Substitutions in a minibinder against an Asgard MoaD/ThiS family protein

The target is a MoaD/ThiS family protein from the Asgard group.

Target sequence: MIILSRALEKAGAKTITVSKSITVSQLLEELKLSDTHVVLVDGKKADLDTELNEDDKVVILPIIAGG

Starting binder sequence: MSAEEVNERMEEVAELFFDNGHPAGNGLLIILYSVMMKLLEKESYSEATALDIFEEVKKSFIDDFSERTFRIARRAIIHIFNGEGFESLLN

Here is the predicted structure of the unmutated complex.
Amino acid sequence: MIILSRALEKAGAKTITVSKSITVSQLLEELKLSDTHVVLVDGKKADLDTELNEDDKVVILPIIAGG
Amino acid sequence: MSAEEVNERMEEVAELFFDNGHPAGNGLLIILYSVMMKLLEKESYSEATALDIFEEVKKSFIDDFSERTFRIARRAIIHIFNGEGFESLLN
Repeated sequence: MIILSRALEKAGAKTITVSKSITVSQLLEELKLSDTHVVLVDGKKADLDTELNEDDKVVILPIIAGG
Repeated sequence: MSAEEVNERMEEVAELFFDNGHPAGNGLLIILYSVMMKLLEKESYSEATALDIFEEVKKSFIDDFSERTFRIARRAIIHIFNGEGFESLLN
């Protein structure tokens, strides 16, 4: 079951599974996204230096949408 | 309620806020997503369990969202479990 898939798509979220060990900062750089995004790892808030592991479920949302 | 039913109700309120351009829309979505991910770890779903999880999620995001956004999210969870509509939350 994919959680909140319609709302996430409408909000412009990126939902990915990480294929290698990288940091949140490195992931954002690879995706050419700025630090104005909120990154969730398995539903938990992640900082820029948080390490992501293979098969982590990552959701990336823009922070400036007034939320 | 089943996980599928809770998720559908969360979709409804999140979409309503986005469709109306409400300033709390992204915060509401982020909070509900975080609550749902933790709720899936539980054996049963209740309003009380969801609200306990919400308070933990609020602590994680205390510096990211306004108190109004948290108040909206709390009320949305209550409406999700009691079957009420969401339009009154837009005000």

All structures and binding outcomes described here are computed predictions, not measurements.

The first variant is L32Q, in binder helix 2, where leucine only grazes target L4. The prediction classes it as affinity-neutral. Glutamine makes the same glancing contact, so this position probably contributes little, although the salt bridge from binder E15 to target K10 disappears. The starting sequence remains the working design.

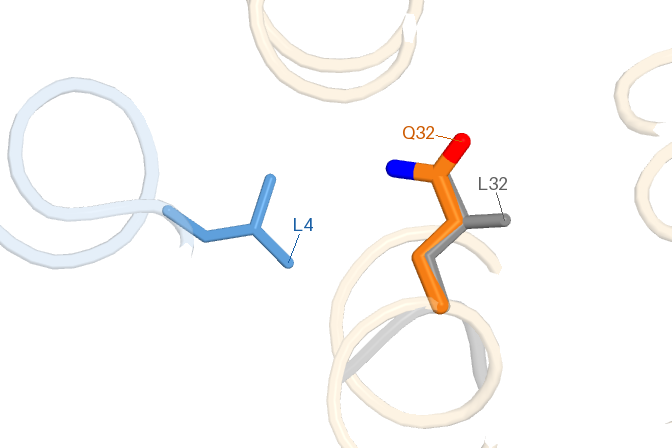
L32Q beside target L4, with the old side chain gray, the new one orange and target residues blue. Here and below, any dashes link polar atoms that lie close in one sampled model; a bond that most other predictions lack is treated as absent in the text.

I30T changes a helix 2 isoleucine that rests on the target's strand residues V38, L40 and L61. Carrying it, the binder is predicted to attach more firmly. Threonine gives up V38 but still meets L40 and L61, suggesting that a smaller branched side chain sits more comfortably against these strands. I30T enters the working design.

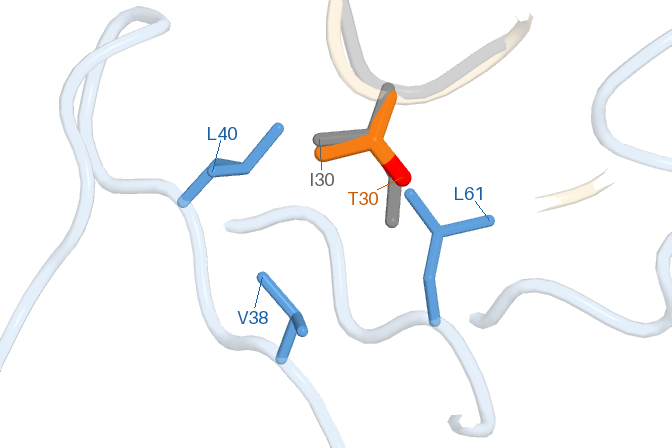
I30T with target V38, L40 and L61.

Farther along helix 2, K38R replaces a lysine in faint contact with target K44. Predicted binding is essentially unchanged. Arginine lies against K44 and hydrogen-bonds to the backbone of target G43, but it still puts one positive charge near another, which may offset the gain. Lysine stays.

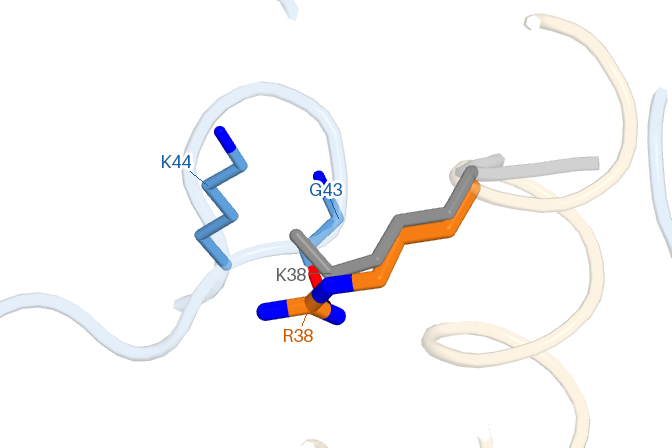
K38R with target G43 and K44.

E11A removes a helix 1 glutamate that lies against target L4 and R6 and hydrogen-bonds to the backbone of S5, R6 and A7. The variant is computed to be affinity-reducing. Alanine retains only a contact with R6. A carboxylate suits the exposed backbone NH groups at the start of a helix, and losing that pairing probably explains the decline. Glutamate is kept.

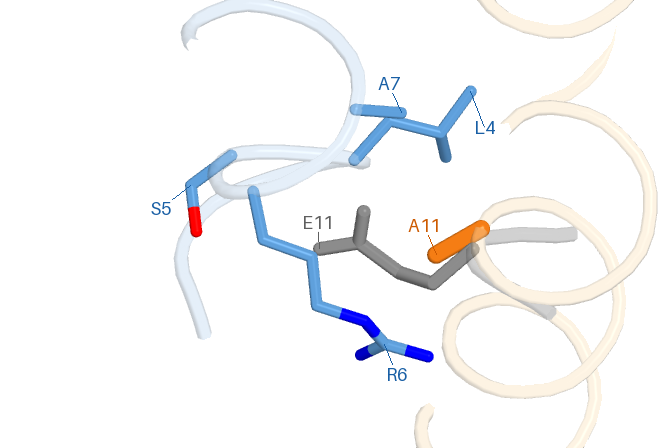
E11A with target L4, S5, R6 and A7.

L40M alters a leucine in binder helix 2 that touches target I3. The binder is expected to hold on about as firmly as before. Methionine also reaches I3, as binder N7 and M37 now do, and either hydrophobic side chain seems adequate. The working design is unaltered.

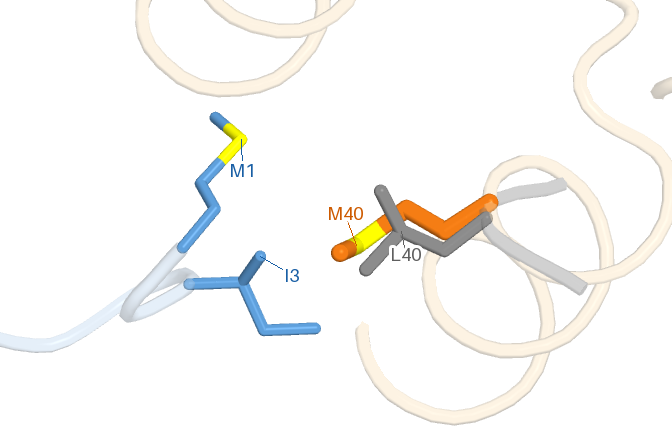
L40M with target M1 and I3.

In helix 4, T69L replaces a threonine that touches the target's last residue, G67, and hydrogen-bonds to its backbone. Modelled binding stays about level. Leucine keeps the contact without the hydrogen bond, so that bond appears dispensable. The substitution is not adopted.

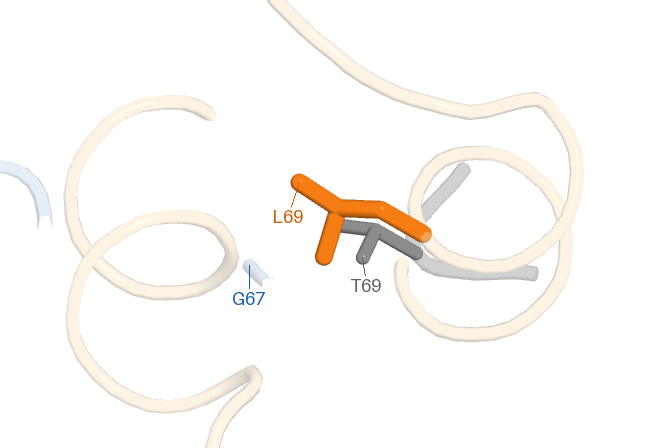
T69L with target G67.

S34F changes a helix 2 serine that hydrogen-bonds to the backbone of target G43. The prediction is strongly affinity-reducing. Phenylalanine contacts target L40 and K45 but cannot make the serine's bond. Binder Y33 also loses target V59, and binder N26 shifts its backbone bond from target P62 to I63, suggesting that the ring pushes the helix out of place. Serine stays.

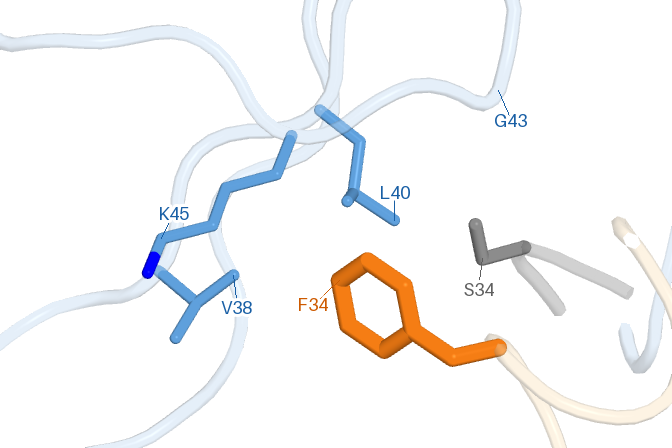
S34F with target V38, L40, G43 and K45.

T30F revisits the binder threonine resting on target L40 and L61. With this substitution, the binder is predicted to attach far less firmly. The ring meets V38 and L61 instead, and binder N26 loses its bond to target P62. Threonine outranks both isoleucine and phenylalanine here, so space is probably tight. T30 is retained.

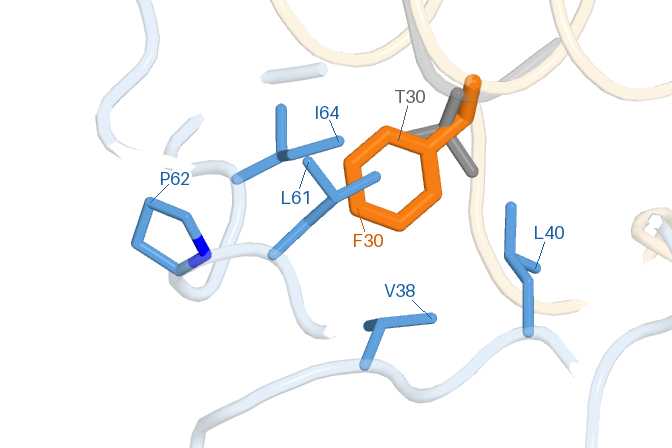
T30F with target V38, L40, L61, P62 and I64.

Back in helix 1, F18L replaces a phenylalanine that touches target A11. Predicted binding improves. Leucine contacts A7, K10 and A11 along the target helix, while binder E15 gains target A7 and binder D19 settles against K10. The smaller, more flexible side chain may let the helices nest more closely. F18L joins I30T in the working design.

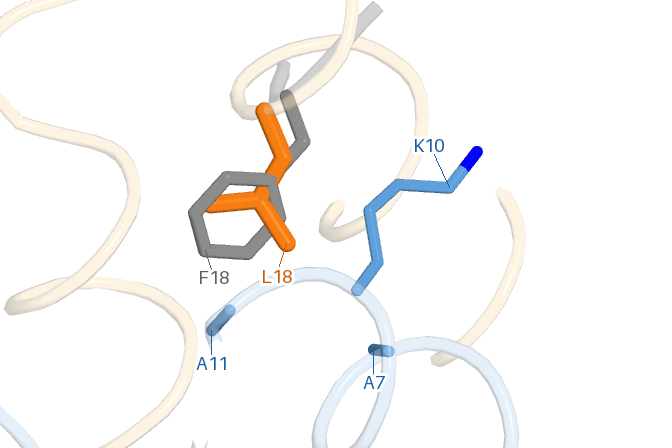
F18L with target A7, K10 and A11.

N26W changes a helix 2 asparagine that hydrogen-bonds to the backbone of target P62 and touches I64. The computed effect is a large loss of affinity. Tryptophan finds V38, L61 and I63, but the backbone bond is gone, and binder L29 and F61 lose target L61 and V38, respectively. Its bulk likely disturbs the surrounding fit. Asparagine is kept.

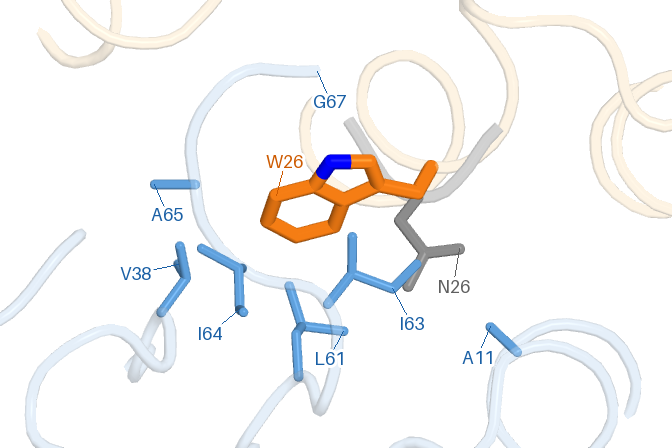
N26W with target A11, V38, L61, I63, I64, A65 and G67.

In helix 3, D64N neutralizes an aspartate that forms a salt bridge with target K45. The variant is expected to attach with about equal firmness. Asparagine hydrogen-bonds to the same lysine, so a polar partner seems sufficient even without a charge. The working design keeps D64.

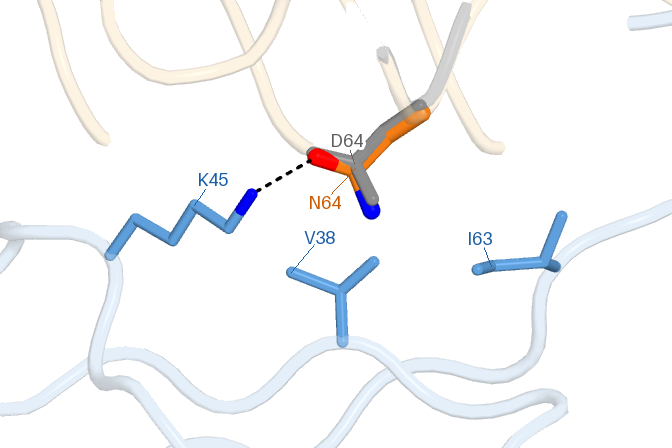
D64N with target V38, K45 and I63.

S66N alters a binder loop serine that hydrogen-bonds to target G67, both backbone to backbone and through its side chain. Binding is impaired in the prediction. Asparagine has no lasting contact with the target. Since even the backbone bond goes, the larger residue may change how the loop meets the target's tail. Serine remains.

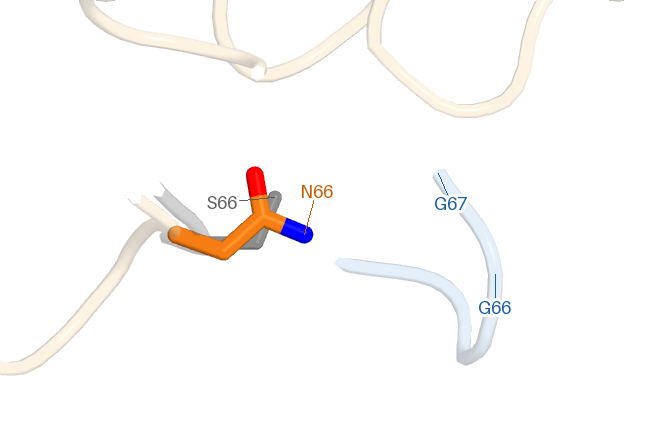
S66N with target G66 and G67.

E11D shortens the binder glutamate that touches target L4 and R6 and bonds to the backbone of S5, R6 and A7. It is predicted to reduce affinity. Aspartate preserves these interactions and adds a salt bridge to R6, so its own contacts do not explain the result. Its shorter reach might shift helix 1, as binder A3 and E15 lose target M1 and A7. Glutamate again stays.

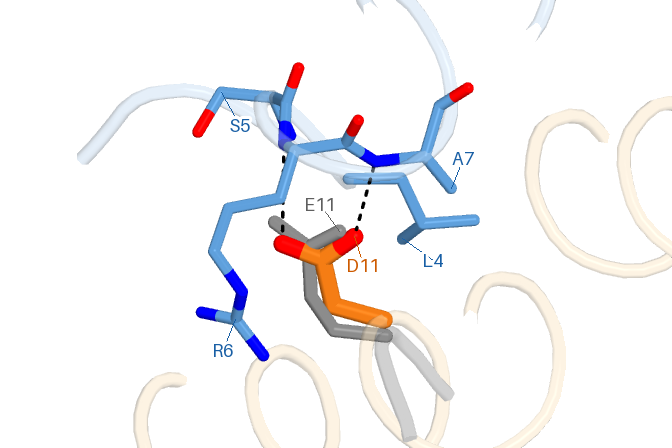
E11D with target L4, S5, R6 and A7.

L29V trims a helix 2 leucine that contacts target L4, A7, L8 and L61. The binder carrying it is modelled as attaching more firmly. Valine keeps A7 and L8, gives up L4 and L61, and reaches A11. Binder N26 now also touches A11 and hydrogen-bonds to its backbone, suggesting that less bulk lets the target helix approach. L29V is added to the working design.

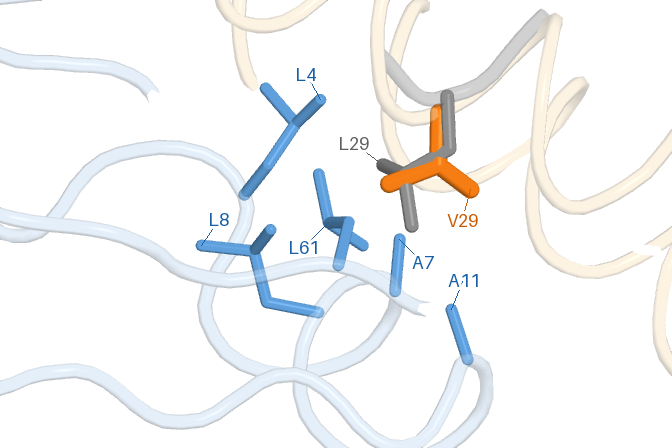
L29V with target L4, A7, L8, A11 and L61.

M36Y replaces a helix 2 methionine lying against target I3. Binding is expected to be much the same. Tyrosine covers both I3 and L4, so there seems to be room for a ring, but no clear benefit. It is not carried forward.

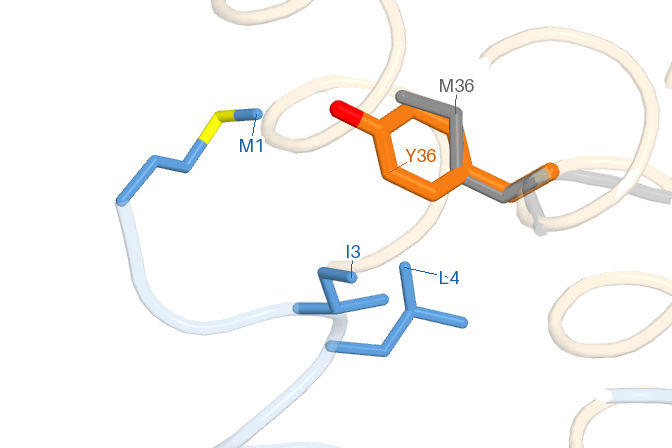
M36Y with target M1, I3 and L4.

Early in helix 1, E4R reverses the charge of a glutamate that touches target M1. The computed result is affinity-neutral. Arginine only brushes M1, implying that this peripheral contact matters little. The working design keeps E4.

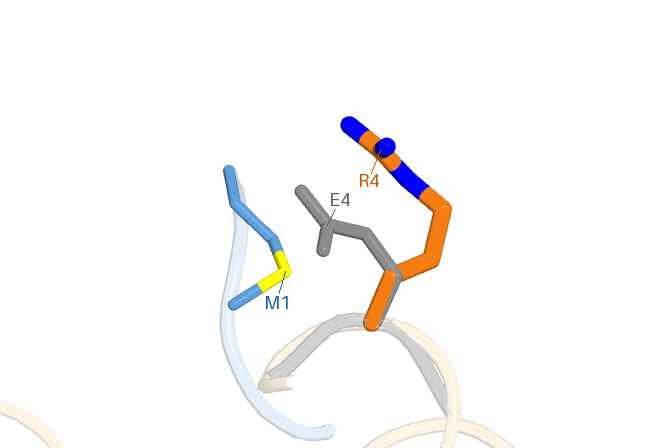
E4R with target M1.

A3P changes the neighboring binder alanine, which also rests on target M1. The predicted hold on the target is about as firm as before. Proline makes scant contact with M1, while binder N7 gains target I3. A helix's first turn often tolerates proline, which may explain the lack of a penalty. Alanine stays.

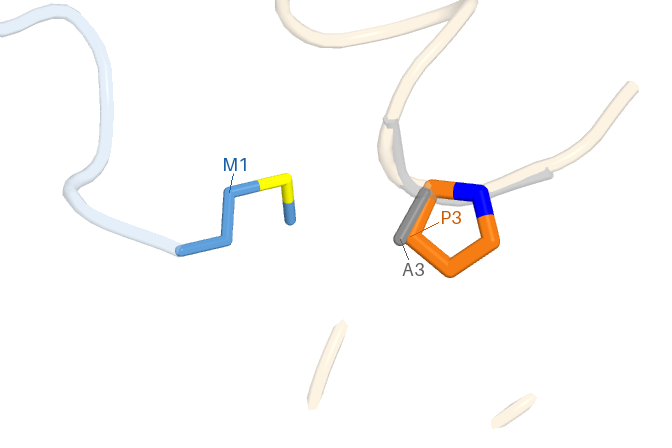
A3P with target M1.

M10I replaces a helix 1 methionine that contacts target L4. Modelled binding is effectively unchanged. Isoleucine preserves that contact, and binder Y33 and M36 also reach L4, suggesting that this hydrophobic cluster can be filled in more than one way. The substitution is left out.

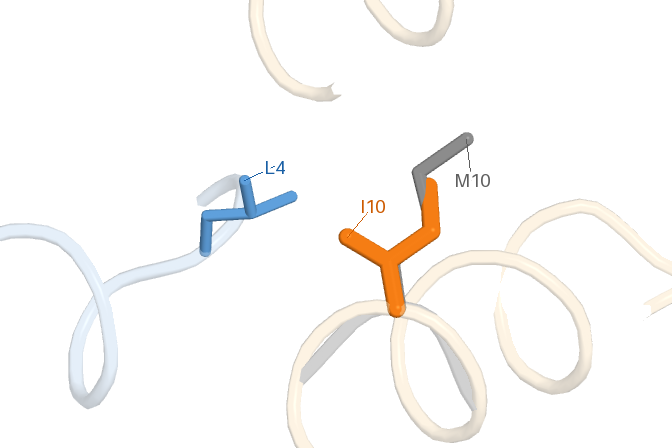
M10I with target L4.

The best design combines F18L, L29V and I30T. It is predicted to bind far better than the starting sequence, and its interface is modelled with confidence.

Final binder sequence: MSAEEVNERMEEVAELFLDNGHPAGNGLVTILYSVMMKLLEKESYSEATALDIFEEVKKSFIDDFSERTFRIARRAIIHIFNGEGFESLLN

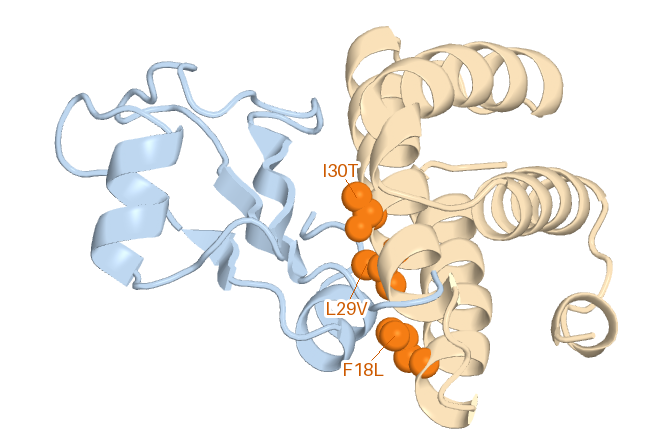
The final complex, with the target pale blue, the binder pale orange and side chains that differ from the start as orange spheres.

Against this target, the predictions favor compact side chains where the binder's first two helices meet the target's helix and strands: leucine at 18 against A7, K10 and A11, valine at 29 against A7, L8 and A11, and threonine at 30 against L40 and L61. Binder Y33 spans target I3, L8, L40, G43 and V59, although its importance is untested.

They also favor polar residues that fit the target's backbone: binder E11 at S5 through A7, N26 at A11 and P62, S34 at G43, and S66 at G67. Binder E8, E15 and D19, also untested, pair with the positive charges of target R6 and K10. Binder positions 3, 4, 10, 32, 36, 38, 40, 64 and 69 tolerate the alternatives tried, without a clear gain.

The changes to avoid, by these predictions, are aromatic rings at binder positions 26, 30 and 34, shorter side chains at 11, and asparagine at 66. Close fit with the backbone hydrogen bonds intact appears to count for more than added bulk.